Biochemist: The target is a PASTA domain-containing protein from Streptomyces.

Its sequence is: MMKRILTTSFLVLSCLVPAAPAQADGPERMPQVAGQGLVAAYRALNFDTSVQLRDGRGAGRHVLWPASWKVCSQSPEAAAPLQGRHATLTVVKTHEACPA

The starting minibinder is: QSLFKKNLDRLIQMIVMELFMEIKDPKIAERFRKKLYKEAKKDANTIKEFIKVAKKVLKEIVKENGIEYDDEDFDEEDDKELEKLLEELANQ

Predicted starting complex, target first:
């Protein structure tokens, strides 16, 4: 396993923001993202790569194309402090019903 | 006509950012980015065409890496929000 080489590759992707600081400031408080599509949720979370996904059907499916998924629930709740902790989103495909 | 072409690098950057949330391997991400640029530059003149090319390239990359996918994961009807986002980006 590479030590911090992933950070180096992240900087390659960061060529998209040449003037912006490489600061990974997600929002201070959890946004309201449950009920939204996953792309919108990612934007609201500033594309913080520490965000974790859970398959709302419990099948361990991988999200490959985020536009095809929606957020059923979130942890922590909206307005809760994130405190540098990882947000967790429970997701299903857009045509699926969210679990109860 | 090609306001889209002027913004190709920015469009690719947006897609890679979304996929990088899930594709955590930098080698895969870099291969995807390079292949998408080459194919979109040649084959895409609209945002919808760009999205189709991006899906095609992603499917090829995941297949190369032994990752299975379901074609229902790439339903065109699901792309409306993404299309709007990319169109806004391309108009700047």
């Amino acid at each position: 396993m590479m030590k911090r080489i992933l950070t180096t590759s992240f900087l390659v992707l960061s060529c998209l923001v040449p003037a912006a600081p490489a600061q990974a400031d997600g929002p201070e408080r959890m946004p309201q993202v449950a009920g939204q599509g996953l792309v919108a949720a990612y934007r609201a979370l500033n594309f913080d790569t520490s965000v974790q996904l859970r398959d709302g059907r419990g099948a361990g499916r991988h999200v490959l194309w985020p536009a095809s998924w929606k957020v059923c629930s979130q942890s922590p709740e909206a307005a809760a402090p994130l405190q540098g902790r990882h947000a967790t989103l429970t997701v299903v495909k857009t045509h699926e019903a969210c679990p109860a | 006509q090609s306001l889209f072409k002027k913004n190709l690098d920015r469009l690719i950057q947006m897609i890679v950012m979304e996929l990088f949330m899930e594709i955590k391997d930098p080698k895969i991400a870099e291969r995807f980015r390079k292949k998408l640029y080459k194919e979109a530059k040649k084959d895409a003149n609209t945002i919808k065409e760009f999205i189709k090319v991006a899906k095609k390239v992603l499917k090829e990359i995941v297949k190369e890496n032994g990752i299975e996918y379901d074609d229902e994961d790439f339903d065109e009807e699901d792309d409306k929000e993404l299309e709007k986002l990319l169109e806004e980006l391309a108009n700047q």

Structural biologist: All structures and binding outcomes here are predictions from computer-modelled interfaces, not measurements.

Biochemist: The first round changes the binder's Q to W at position 13, M to Y at 21 and L to Y at 85. What happens?

Structural biologist: The set is predicted to be tolerated without gain, so the starting design remains the running best. In helix 1, M21 lies against target Y42, F47, D48, T49 and V51. Tyrosine gives up F47 and D48 but hydrogen-bonds to Y42 and the V51 backbone. Binder Y85 adds target F47, while position 13 makes no lasting contact either way. Gains and losses may cancel.

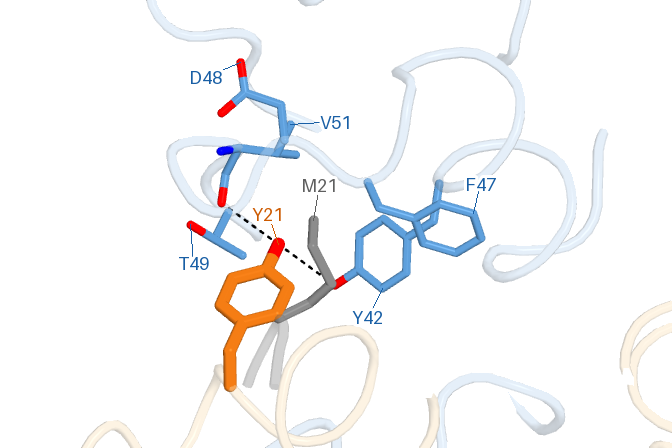
M to Y at position 21, with the old side chain gray, the new one orange, and target Y42, F47, D48, T49 and V51 blue. Each close-up shows one of several predicted models, with close polar atoms joined by dashes; the discussion ignores those that don't recur across predictions.

Biochemist: What about I to L at position 51?

Structural biologist: The calculation is indifferent. In helix 3, isoleucine only grazes target W65, whereas leucine rests against it. Binder L82 loses its contact with that ring, however, so packing seems merely redistributed.

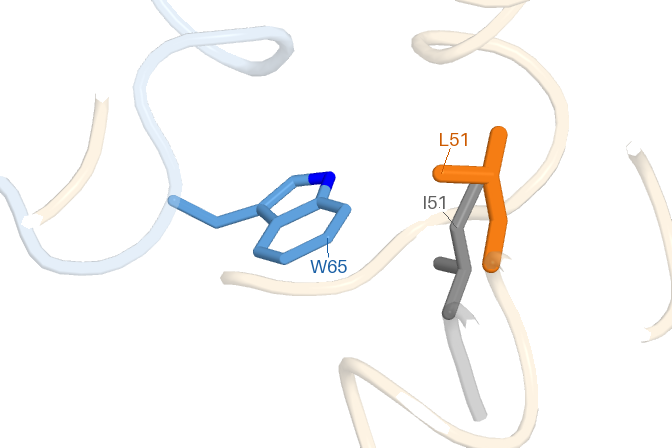
I to L at position 51, beside target W65.

Biochemist: And F to Y at position 20?

Structural biologist: Predicted binding is about the same. Either ring on helix 1 leans on target T49, and the added hydroxyl finds no steady hydrogen bond to the target.

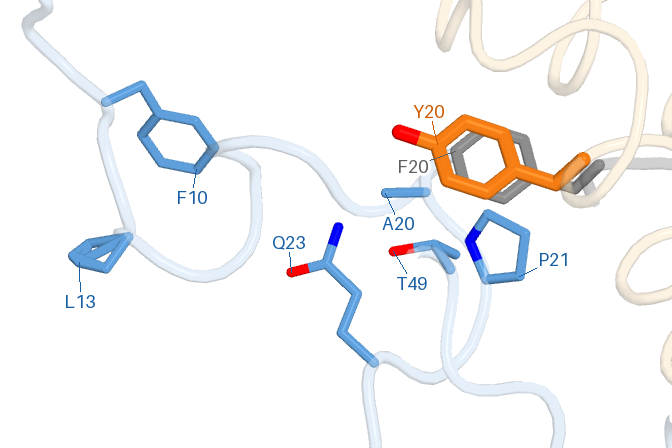
F to Y at position 20, with target residues including F10, L13 and T49.

Biochemist: How does D to M at position 79 fare?

Structural biologist: It is predicted to be severely damaging. D79, in helix 4, hydrogen-bonds to target W65, presumably through the indole NH. Methionine touches the ring but loses that bond, and binder D78 loses its own to target S68. Hydrophobic contact appears a poor replacement for a polar partner here.

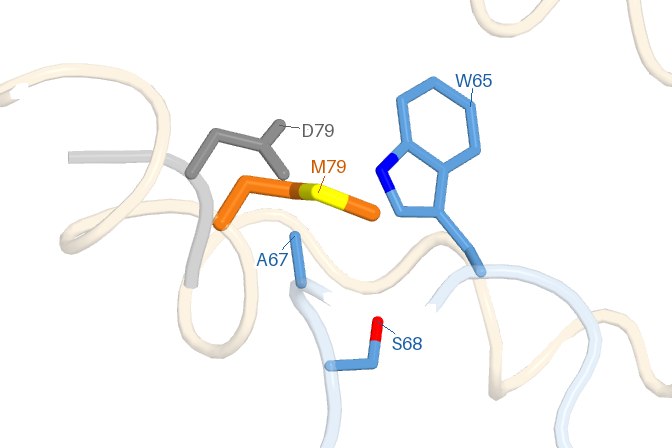
D to M at position 79, with target W65, A67 and S68.

Biochemist: What does E to N at position 68 do?

Structural biologist: It is neutral in the calculation. Both side chains barely reach target L64 from this loop, so the charge seems to matter little.

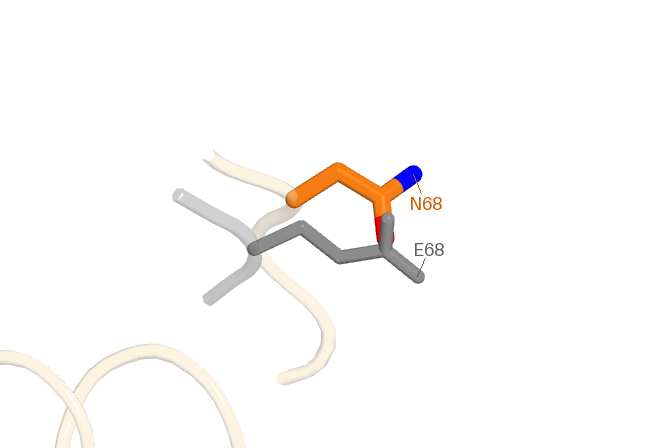
E to N at binder position 68.

Biochemist: And L to K at position 85?

Structural biologist: That is predicted to be tolerated, with no advantage. Leucine in helix 4 sits against target R43, and lysine puts a like charge beside it. The flexible side chain may soften the repulsion, or new contacts, such as binder I15 with target W65, may compensate.

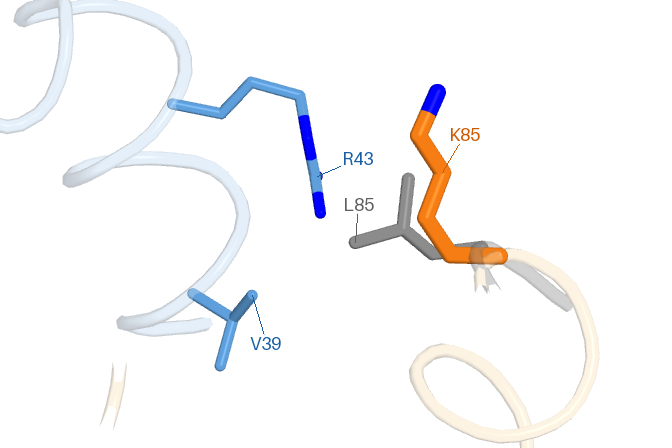
L to K at position 85, near target V39 and R43.

Biochemist: This round combines E to L at position 22, E to F at 81 and L to K at 85. What is the result?

Structural biologist: The calculation strongly disfavors it. Binder E22, in helix 1, hydrogen-bonds to target Y42 and touches L53 and V63; leucine keeps none of this. Position 81 trades a hydrogen bond to the target's A40 backbone for contact with A67, S68 and T94. Binder K85 has no steady partner, and the binder shifts. Since K85 alone is tolerated, the lost hydrogen bonds are plausible causes, though neither is isolated.

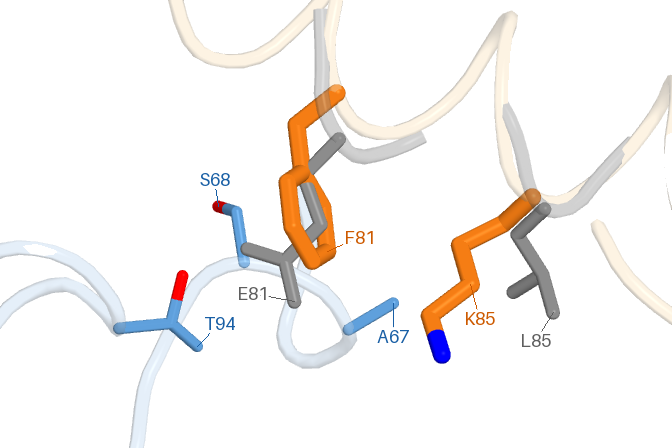
E to F at position 81 and L to K at 85, with target A67, S68 and T94 and the old binder overlaid on the new pose.

Biochemist: What about E to K at position 22, V to W at 62 and F to G at 74?

Structural biologist: This design is predicted to bind more weakly. Binder K22 touches target H62 instead of bonding to Y42. Tryptophan in helix 3 makes fuller contact with target L64 than valine does. Glycine removes a loop ring that lies against target W65, although its backbone bonds to target S68. The binder also moves, so no single substitution can take the blame.

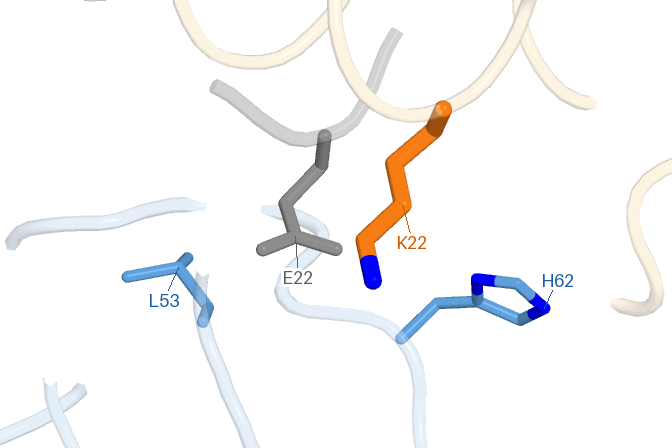
E to K at position 22, with target L53 and H62 and the old binder overlaid on the new pose.

Biochemist: And L to F at position 19, L to R at 58 and D to G at 70?

Structural biologist: Much weaker binding is predicted. Binder L19 touches target P66, but phenylalanine has no stable contact. Arginine in helix 3 stays against target W65 and adds L64, including a backbone hydrogen bond. Glycine drops a marginal contact with target K93. The binder settles differently, and the new bond evidently cannot offset the combined disruption.

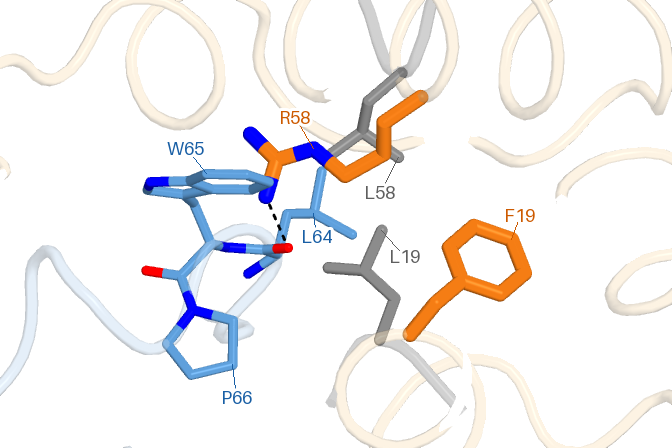
L to R at position 58 and L to F at 19, with target L64, W65 and P66.

Biochemist: Next come L to K at position 19, K to R at 55 and L to E at 85.

Structural biologist: Together they are predicted to be very damaging. Binder K19 loses target P66, arginine preserves the contact with target W65, and glutamate forms a salt bridge with target R43. The binder repositions, and its M21 loses target F47 and D48. Both rounds replacing L19 fare badly, suggesting that leucine suits this nonpolar spot, but both include other substitutions.

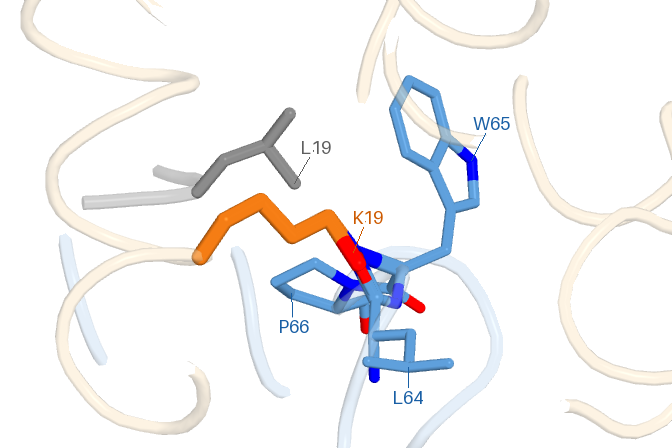
L to K at position 19, with target L64, W65 and P66.

Biochemist: What does Y to I at position 69 give?

Structural biologist: There is no appreciable predicted change. The loop tyrosine only brushes target L64, so little seems lost when isoleucine fails to reach it.

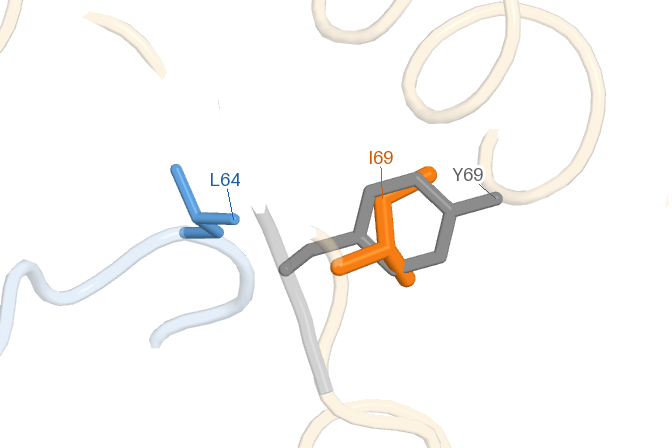
Y to I at position 69, near target L64.

Biochemist: And D to I at position 70?

Structural biologist: The calculation rates it about level. This loop aspartate is at the fringe of target K93, and isoleucine has no lasting partner. That glancing contact appears dispensable.

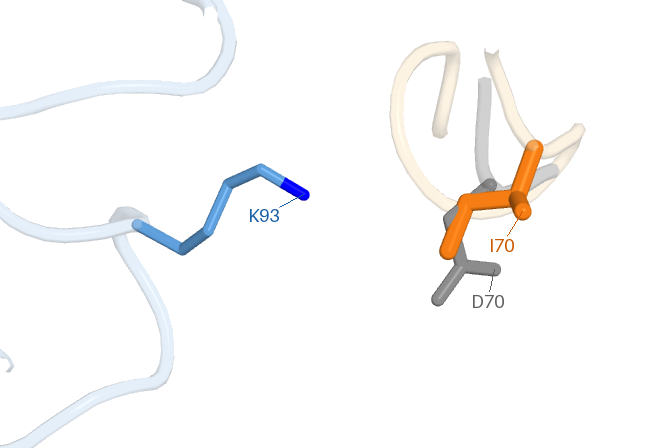
D to I at position 70, near target K93.

Biochemist: How about D to Y at position 79?

Structural biologist: It is disfavored by the calculation. Tyrosine only skims target W65 and A67, the hydrogen bond to W65 disappears, and binder F74 loses that ring too. Methionine forfeits the same bond, which supports the inference that this site needs a small hydrogen-bond acceptor.

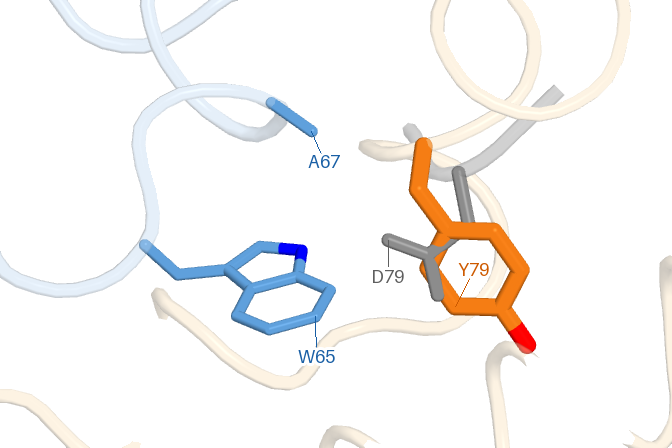
D to Y at position 79, with target W65 and A67.

Biochemist: This round has M to V at position 14, E to L at 18 and F to V at 20.

Structural biologist: The trio is predicted to be tolerated, without improvement. The shorter valines lose their predecessors' contacts with target F47 and T49, respectively. Binder L18 keeps target F47 and exchanges V39 for Y42, while binder E88 gains a salt bridge to target R43. This part of helix 1 seems able to trade contacts.

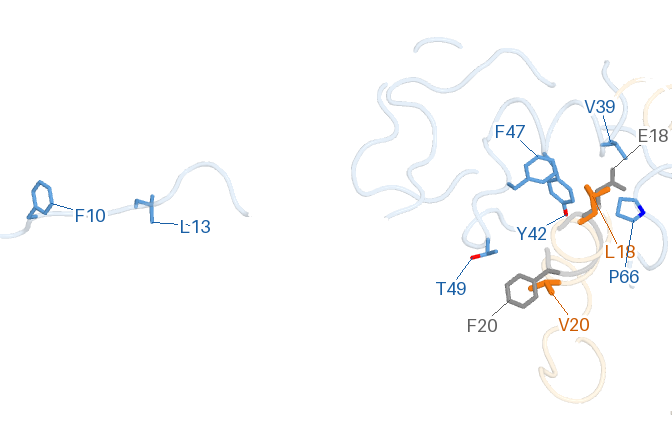
E to L at position 18 and F to V at 20, with target residues including V39, Y42, F47 and T49.

Biochemist: What about A to K at position 54?

Structural biologist: The design is predicted to bind far more weakly. Alanine in helix 3 nestles against target W65. Lysine still touches it, but the binder is displaced, and its D73 loses both a backbone hydrogen bond to target S68 and a salt bridge to target K93. Probably a long, charged side chain cannot fit where the methyl group does.

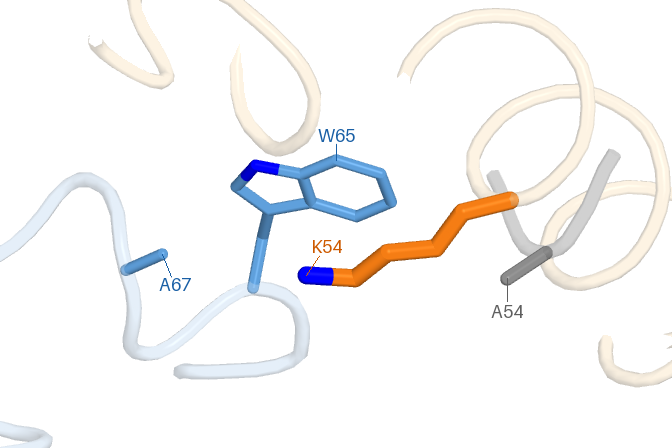
A to K at position 54, with target W65 and A67.

Biochemist: And D to N at position 75?

Structural biologist: The calculation disfavors it. The substitution removes a negative charge from the loop, but either residue scarcely meets target S68. The contacts do not explain this result.

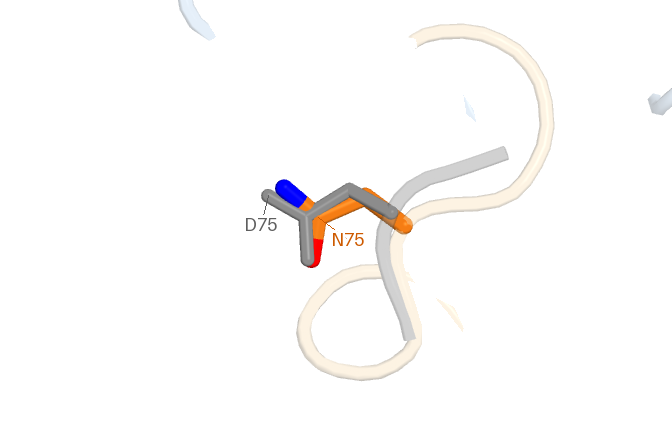
D to N at binder position 75.

Biochemist: What happens with E to S at position 22?

Structural biologist: It is predicted to bind more tightly and becomes the running best. Serine keeps the hydrogen bond to target Y42 and the contact with V63, giving up L53. Binder K24 gains a bond to the target's V51 backbone, and binder L58 and V62 meet target L64. A shorter polar side chain may let the surfaces settle together while preserving the bond that leucine and lysine lose.

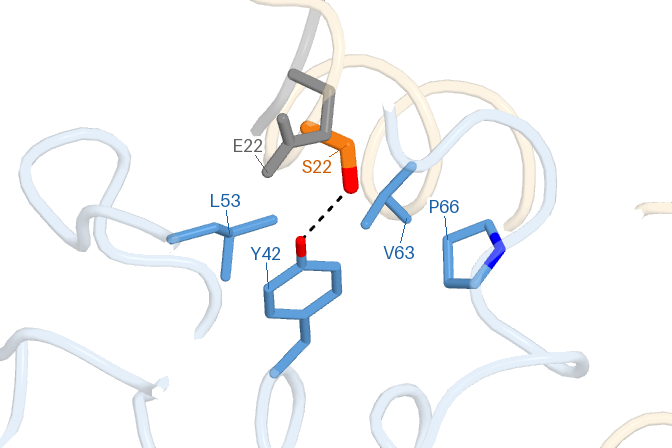
E to S at position 22, with target Y42, L53, V63 and P66.

Biochemist: With S22 carried forward, what about L to K at position 3, F to Y at 20 and P to K at 26?

Structural biologist: The combination is predicted to be advantageous and becomes the running best. Positions 3 and 26, in helices 1 and 2, have no steady target partner before or after. Binder Y20 touches target T49 as phenylalanine does, and is neutral alone in the starting design. Binder L58 and V62 even lose target L64. The contacts do not account for the gain, and no one substitution earns the credit.

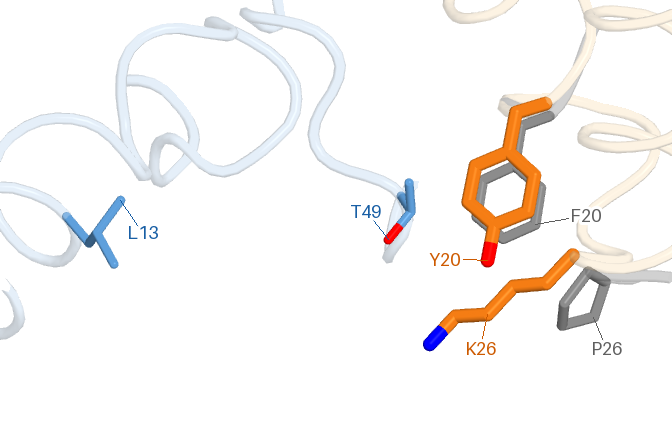
F to Y at position 20 and P to K at 26, with target L13 and T49.

Biochemist: Which design is best overall?

Structural biologist: The one carrying K3, Y20, S22 and K26. It is favored over the start by the calculation, and its interface is confidently predicted.

Its sequence is: QSKFKKNLDRLIQMIVMELYMSIKDKKIAERFRKKLYKEAKKDANTIKEFIKVAKKVLKEIVKENGIEYDDEDFDEEDDKELEKLLEELANQ

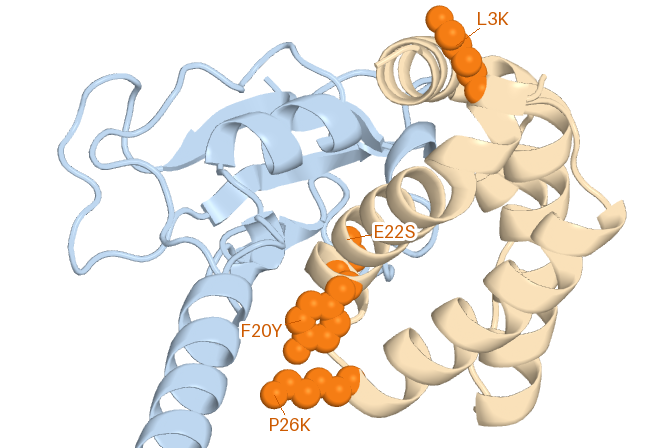
The final complex, with the target pale blue, the binder pale orange and the side chains that differ from the start as orange spheres.

Biochemist: So what does this target want from a binder?

Structural biologist: The predictions favor surrounding target W65 with nonpolar surface, supplied by binder L19, I51, A54, L58, F74, L82 and presumably the carbon chain of K55. The clearest single-substitution evidence is for a small residue at 54 and a hydrogen-bonding aspartate at 79.

Around target Y42 and F47, they favor helix 1 presenting methionine or tyrosine at 21 and a short polar serine at 22, with binder K24 bonding to the target backbone. Acidic binder residues E72 and D73 pair with target K93, while positions 20, 51, 68 to 70 and 85 accept some variation.

The predictions argue against a long, charged residue at 54, bulky replacements at 79 and asparagine at 75. Less certainly, because the evidence comes from combined substitutions, they also discourage replacing binder L19 or giving up the hydrogen bond from position 22 to target Y42.